The starting design is a 63-residue minibinder whose two helices and connecting loop lie against a surface made largely of loops on dynein axonemal light chain 1 from Adineta. All structures and binding effects here are computed, not measured.

Target: MAVKNQTRSVQTLRRESANNEVHPISTSEAIARWEKQTGQSAHQAKEIMLNGYYPPINVMDATIEKLLHCEKLSLSTNMIERIAHLNGLRHLKILSLGRNLLTNLLHLEVLNETLEELWISYNSIQKFDGILNMKKLRVLYISNNQIKDWSEIRHLASVDTLEDLVLYGNPIHDEWKKGEDAWLEAVHKLLKSLKKLDGLFLKQDFDN

Starting design: MLSKEEKLEIVKELTKELVKKSAEMKAEPLKDGGKTFEKEQWEEYVKLAAVIDVMEQYIHFNQ

The binder's second helix supplies most of the interface. Its W42 rests among target Y54, P56, T77, N78 and M79, its D53 pairs with target R99, and its E56 and H60 hydrogen bond to target Y168. The first helix reaches target Y122, Y168 and D198, while the loop lies along target V22. Each round mutates the parent sequence, meaning the best design so far, and only improvements are carried forward.

Q: What does F37->M do in round 1?

A: Loop residue F37 lies against target V22, P56 and M79, and its backbone hydrogen bonds to that of V22. The mutation is predicted to be deleterious. The variant cannot be placed reliably on the target, perhaps because flexible methionine fills this nonpolar patch less well than a rigid ring.

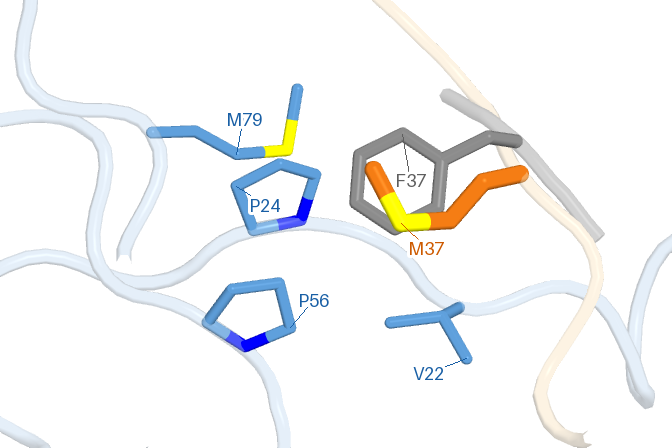
F37->M beside target V22, P24, P56 and M79, with the old side chain gray, the new one orange and target residues blue. Only one of the repeated predictions is pictured each time, with dashes for its possible hydrogen bonds; the text goes by what most predictions agree on, which may be fewer bonds.

Q: How does A49->G + F61->D fare in round 2?

A: In the second helix, A49 touches target R99 and F61 touches target Y141. The variant is a far better predicted binder and becomes the parent sequence. The G49 backbone hydrogen bonds to target R99, D61 has no stable partner, and binder V46 reaches target G52, though some packing elsewhere is lost. Removing the methyl group may let the arginine approach the backbone, but this round alone cannot separate the mutations.

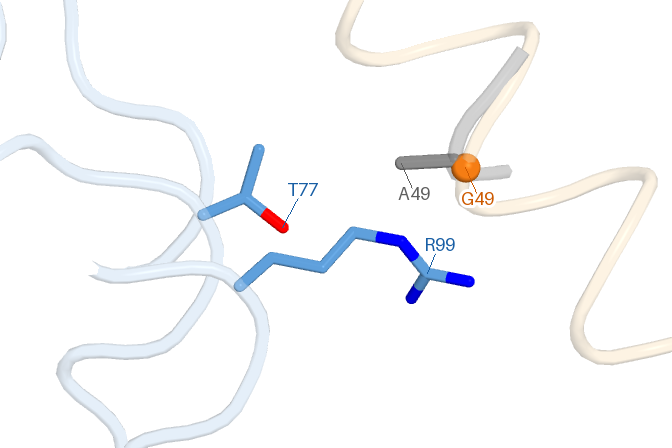
A49->G beside target T77 and R99.

Q: What comes of K35->A + K39->T in round 3?

A: Loop residue K35 grazes target P24 and M79, and K39, in the second helix, leans on target Y54. The pair is predicted to bind far worse, and no dependable pose emerges. Lost packing or lost positive charge could be responsible, at either position.

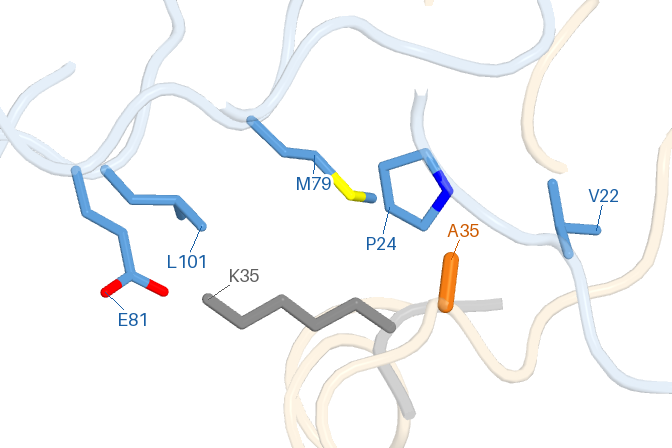
K35->A with target V22, P24, M79, E81 and L101.

Q: Round 4 tries G49->A. What happens?

A: The G49 backbone hydrogen bonds to target R99. Restoring alanine is computed to be strongly unfavorable. Simple packing against the arginine replaces the hydrogen bond. Because binder D61 stays in place, this isolates the value of glycine, which probably leaves room for a closer approach.

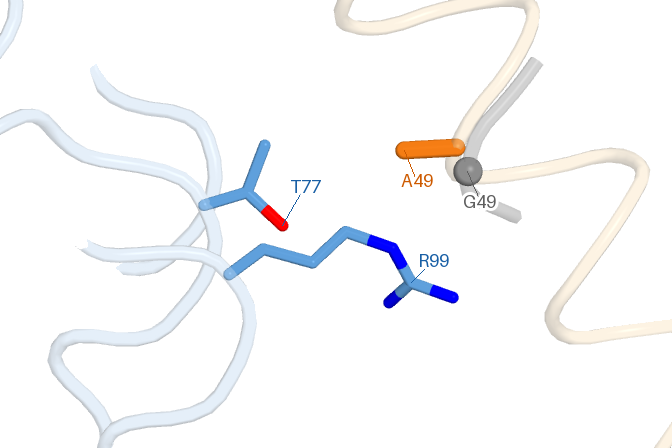
G49->A next to target T77 and R99.

Q: What is the effect of Q63->K in round 5?

A: Q63, the binder's terminal residue, hydrogen bonds to the backbone of target D198 and rests on target L200. The variant is a poorer predicted binder. Lysine keeps neither contact and only brushes target F201, suggesting that the shorter, neutral amide fits here better.

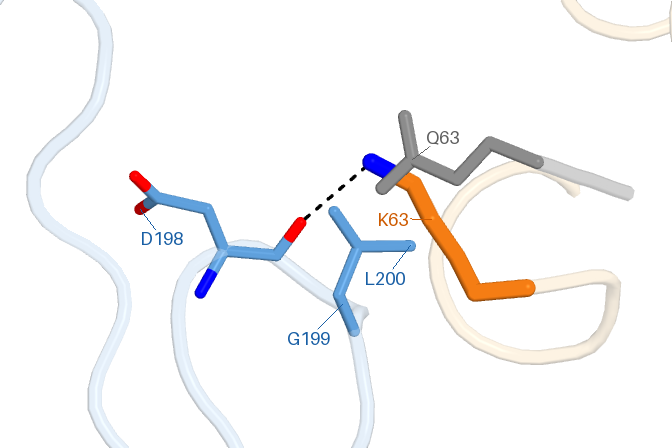
Q63->K near target D198, G199 and L200.

Q: How does D53->Y turn out in round 6?

A: D53, midway along the second helix, forms a salt bridge with target R99. The mutation is predicted to be highly deleterious. The binder's placement becomes uncertain, probably because a bulky neutral ring cannot supply the negative charge that complements arginine.

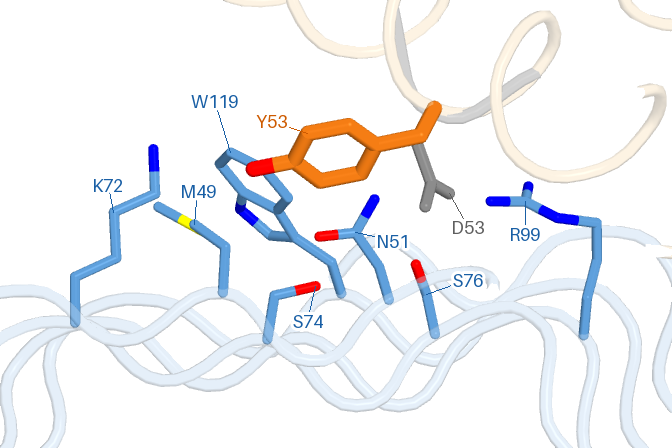
D53->Y near target N51, S76, R99 and W119, with the old binder laid onto the new pose.

Q: What about W42->I + Q63->M in round 7?

A: W42 hydrogen bonds to the backbone of target Y53 and nestles among target Y54, P56, T77, N78 and M79. Binder Q63 contacts target D198 and L200. The variant is far inferior by the score. The binder shifts, with I42 reaching only target V22 and Y54, and M63 lying against target V166, Y168, D198 and G199. Losing the broad indole ring is a plausible cause, but both positions give up hydrogen bonding, so the blame cannot be assigned.

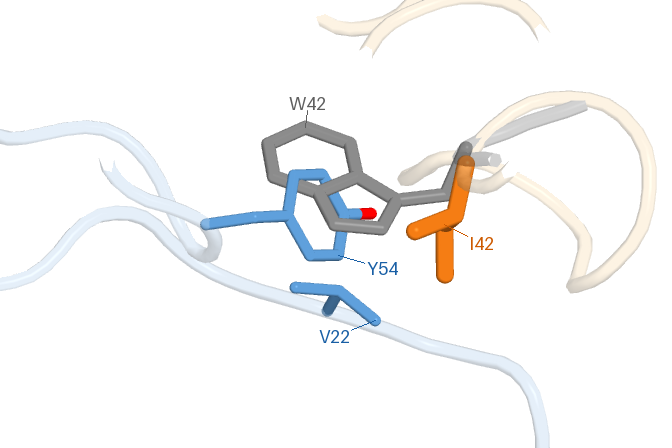
W42->I by target V22 and Y54, with the old binder laid onto the new pose.

Q: What follows from V19->Y in round 8?

A: V19, in the first helix, sits against target Y122. With tyrosine, the design is predicted to bind much worse. The new ring still meets target Y122, but the binder moves, and its E56 loses the hydrogen bond to that residue. New hydrogen bonds from binder D53 and H60 do not compensate. The larger side chain seems to push the helices out of position.

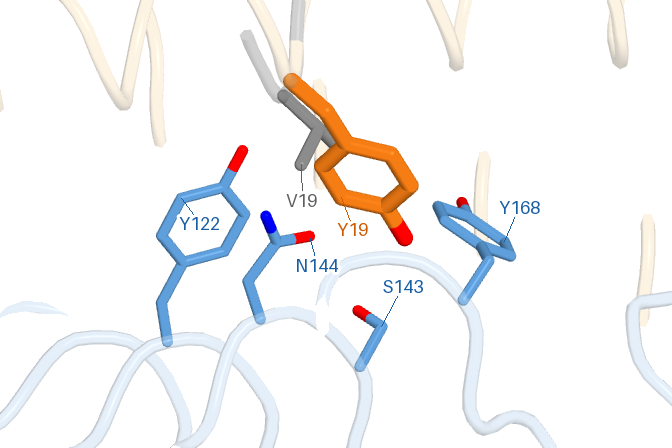
V19->Y among target Y122, S143, N144 and Y168, with the old binder overlaid on the new pose.

Q: Round 9 introduces E38->T. How does it compare?

A: Loop residue E38 makes only glancing contact with target N19. The mutation is predicted to be beneficial and joins the parent sequence. T38 settles against target N20, binder K35 against target P24, and binder E56 gains a hydrogen bond to target S143. A short, uncharged side chain may tuck in beside the asparagines more readily than glutamate.

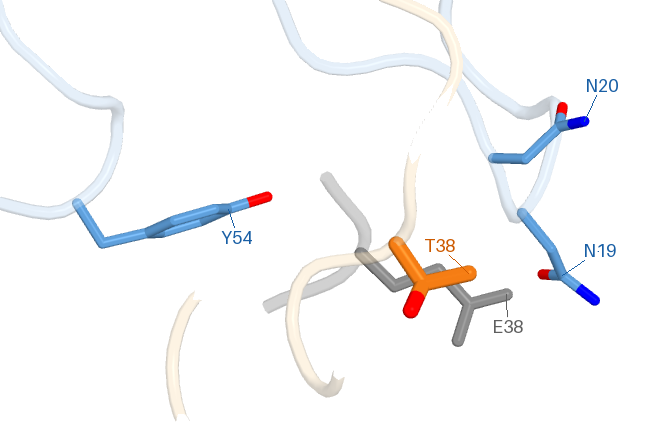
E38->T with target N19, N20 and Y54.

Q: What does L8->Y bring in round 10?

A: L8, in the first helix, contacts target Y168. The change is computed to be unfavorable. Y8 keeps that contact and hydrogen bonds to the backbone of target D198, but binder K4 loses its own bond there, and binder E56 and H60 lose contacts with target S143 and Y141, respectively. The added bond apparently comes at the expense of its neighbors.

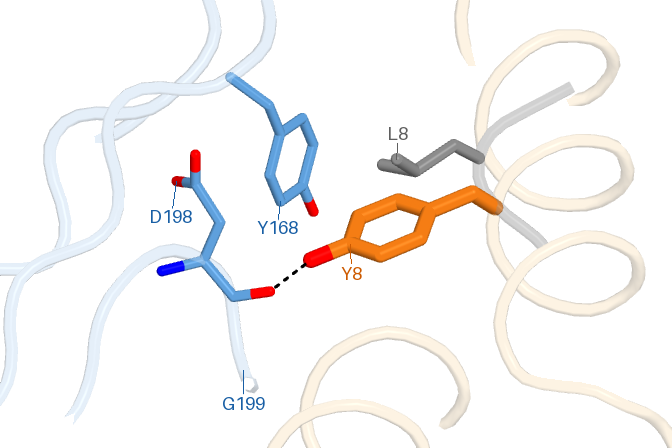
L8->Y beside target Y168, D198 and G199.

Q: In round 11, how does D53->Y behave with T38 present?

A: Binder D53 still pairs with target R99 in the parent sequence. The variant is a much poorer predicted binder. The tyrosine merely skims target W119 and the salt bridge is gone, again pointing to a need for negative charge.

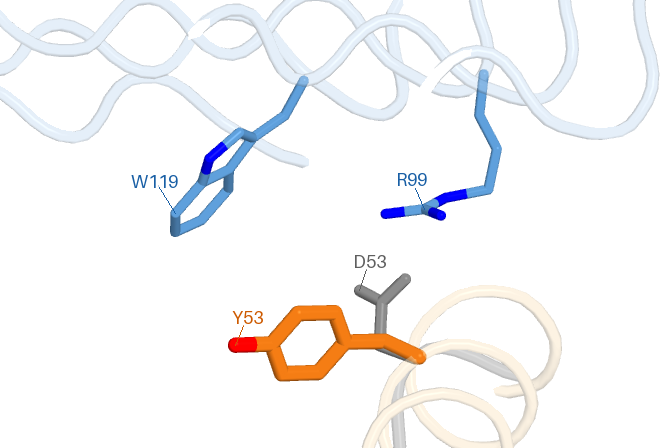
D53->Y next to target R99 and W119.

Q: What is the result of V46->K in round 12?

A: V46, in the second helix, fits against target G52 and T77. Lysine is predicted to be strongly deleterious. It hydrogen bonds to the backbone of target G52 but leaves T77, and hydrogen bonds to target Y122 and S143 are lost farther along. A compact nonpolar group seems to suit this spot better than a long charged one.

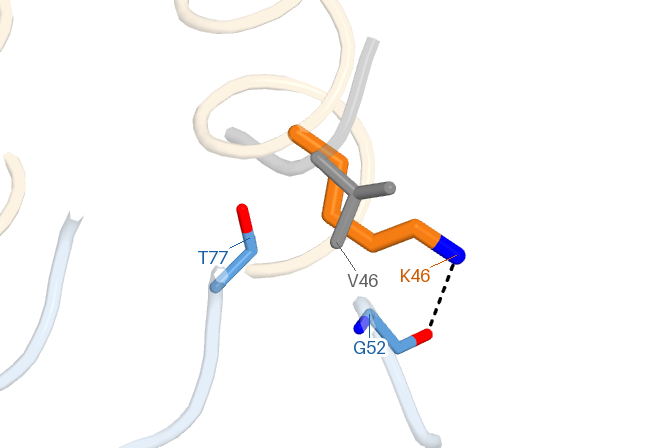
V46->K with target G52 and T77.

Q: How does W42->Y + H60->Q perform in round 13?

A: W42 occupies its patch around target P56 and M79. H60, late in the second helix, touches target Y141 and V166 and hydrogen bonds to target Y168 and, through its backbone, K196. The pair is computed to be highly unfavorable. Y42 bonds to the backbones of target Y53 and T77 but misses N78 and M79, while Q60 only grazes target G199. The binder shifts, exchanging contacts along its first helix. Reduced ring packing at either position could be the cause.

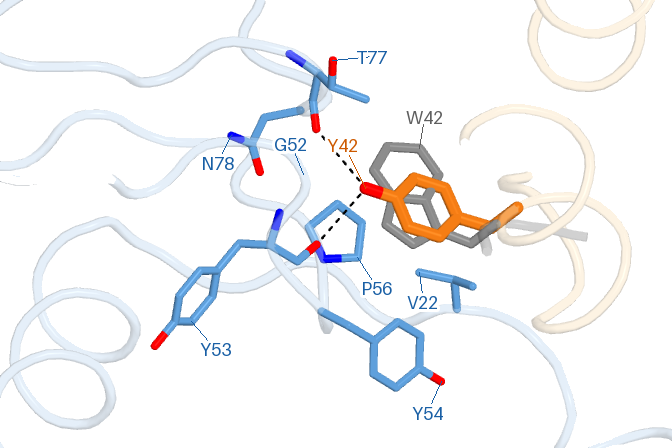
W42->Y among target V22, Y53, Y54, P56, T77 and N78.

Q: Round 14 combines T15->S + E56->D. What happens?

A: T15, in the first helix, touches and hydrogen bonds to target Y122. E56, in the second, bonds to target Y122, S143 and Y168. The variant is inferior by the score. S15 preserves the threonine's contacts, whereas D56 retains only the bond to target Y168, and binder K4 and H60 also lose hydrogen bonds. Aspartate's shorter reach is the likelier cause, though neither mutation is tested alone.

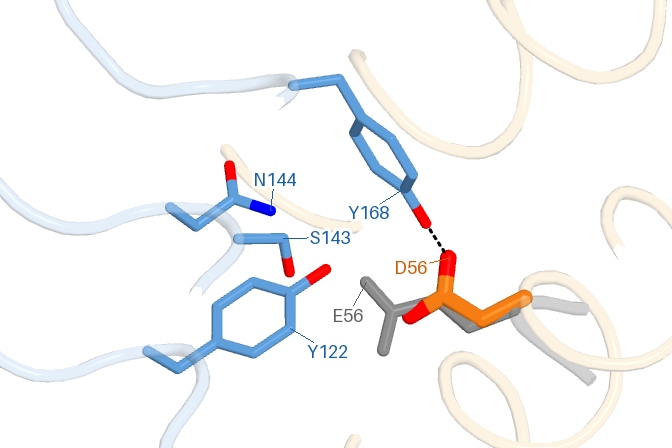
E56->D near target Y122, S143, N144 and Y168.

Q: What does Y45->L do in round 15?

A: Y45, in the second helix, lies on target T77. The leucine variant is predicted to bind far worse. It has no trustworthy pose to inspect, but the flat aromatic ring may provide support that a smaller, branched side chain cannot.

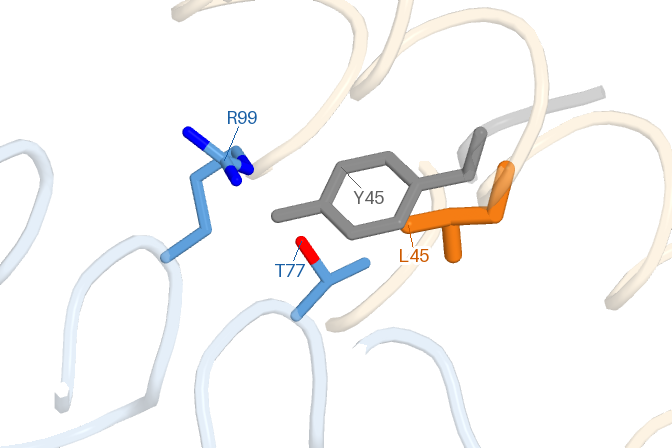
Y45->L beside target T77 and R99.

Q: How does P29->I fare in round 16?

A: P29, near the end of the first helix, has no lasting contact with the target. The variant is a better predicted binder and becomes the parent sequence. I29 itself only brushes target M79, but the pose changes. Binder V19, L30 and F37 gain packing with target Y122, L101 and Y54, respectively, while binder K4, L8 and T15 lose interactions. Replacing proline may relax the helix end, so the benefit is probably indirect.

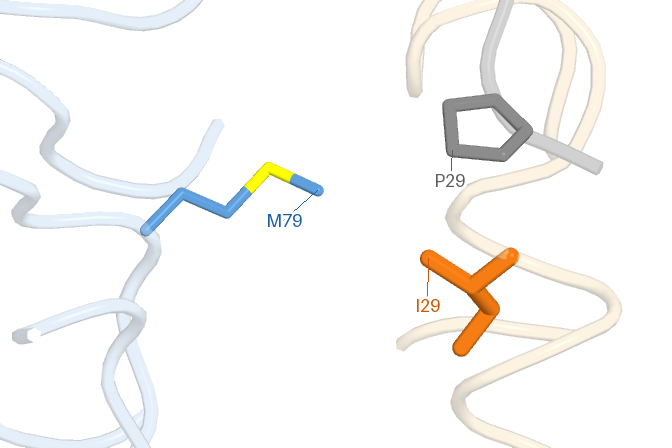
P29->I near target M79, with the old binder overlaid on the new pose.

Q: What comes of H60->Y in round 17?

A: H60 now rests against target Y141, K196 and G199 and hydrogen bonds to target D164 and K196. The mutation is predicted to be neutral, so the parent sequence keeps histidine. Y60 still bonds to target D164 and lies against K196, D198 and G199, while binder E56 loses its bond to target Y168. Either polar ring appears to serve.

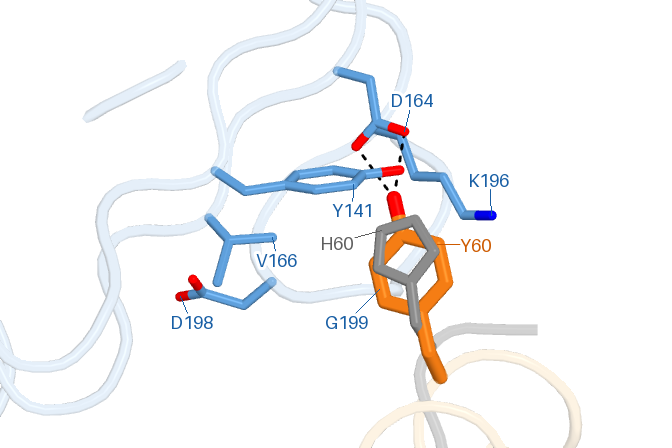
H60->Y among target Y141, D164, V166, K196, D198 and G199.

Q: What is the effect of F37->G in round 18?

A: Binder F37 spans target V22, Y54, P56 and M79. The glycine variant is predicted to bind worse. G37 scarcely reaches target V22, and binder K35 loses its backbone hydrogen bond to that residue, although binder L30 picks up target M79. The ring probably both covers the patch and steadies the loop.

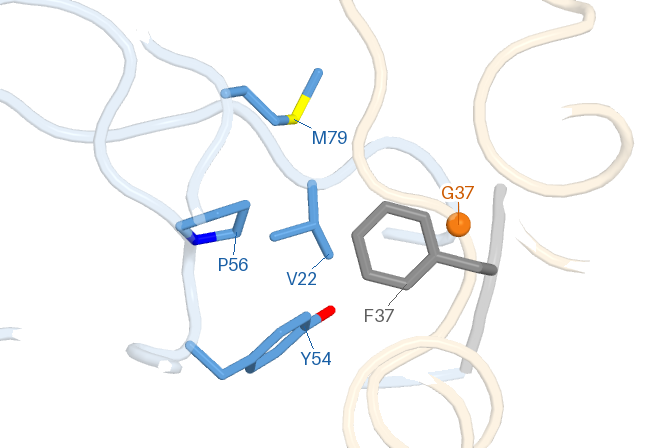
F37->G with target V22, Y54, P56 and M79.

The best design overall is the round 16 variant, which carries P29->I + E38->T + A49->G + F61->D. It is predicted to bind far better than the start, and its interface is modelled with confidence.

Final design: MLSKEEKLEIVKELTKELVKKSAEMKAEILKDGGKTFTKEQWEEYVKLGAVIDVMEQYIHDNQ

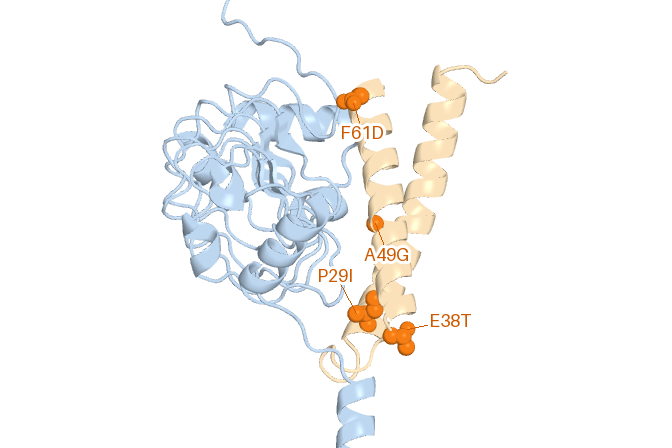
The final complex, with the target pale blue, the binder pale orange and side chains that differ from the start as orange spheres.

Against this target, the predictions favor an aromatic cluster of binder F37, W42 and Y45 over target V22, Y54, P56 and T77 to M79, with compact V46 alongside. At target R99 they favor glycine at binder position 49 and a negative charge at 53. Farther along, they suggest a glutamate at binder position 56 to reach target Y122 and Y168, a polar ring at 60 near target D164, and glutamine at 63 for the backbone of target D198. Around the binder's loop, they prefer threonine to glutamate at 38 and isoleucine to proline at 29. The binder changes they disfavor are shrinking the aromatic cluster, adding even a methyl group at 49, breaking the salt bridge, replacing K35 and K39 together, and placing tyrosine at 8 or 19 or lysine at 46 or 63.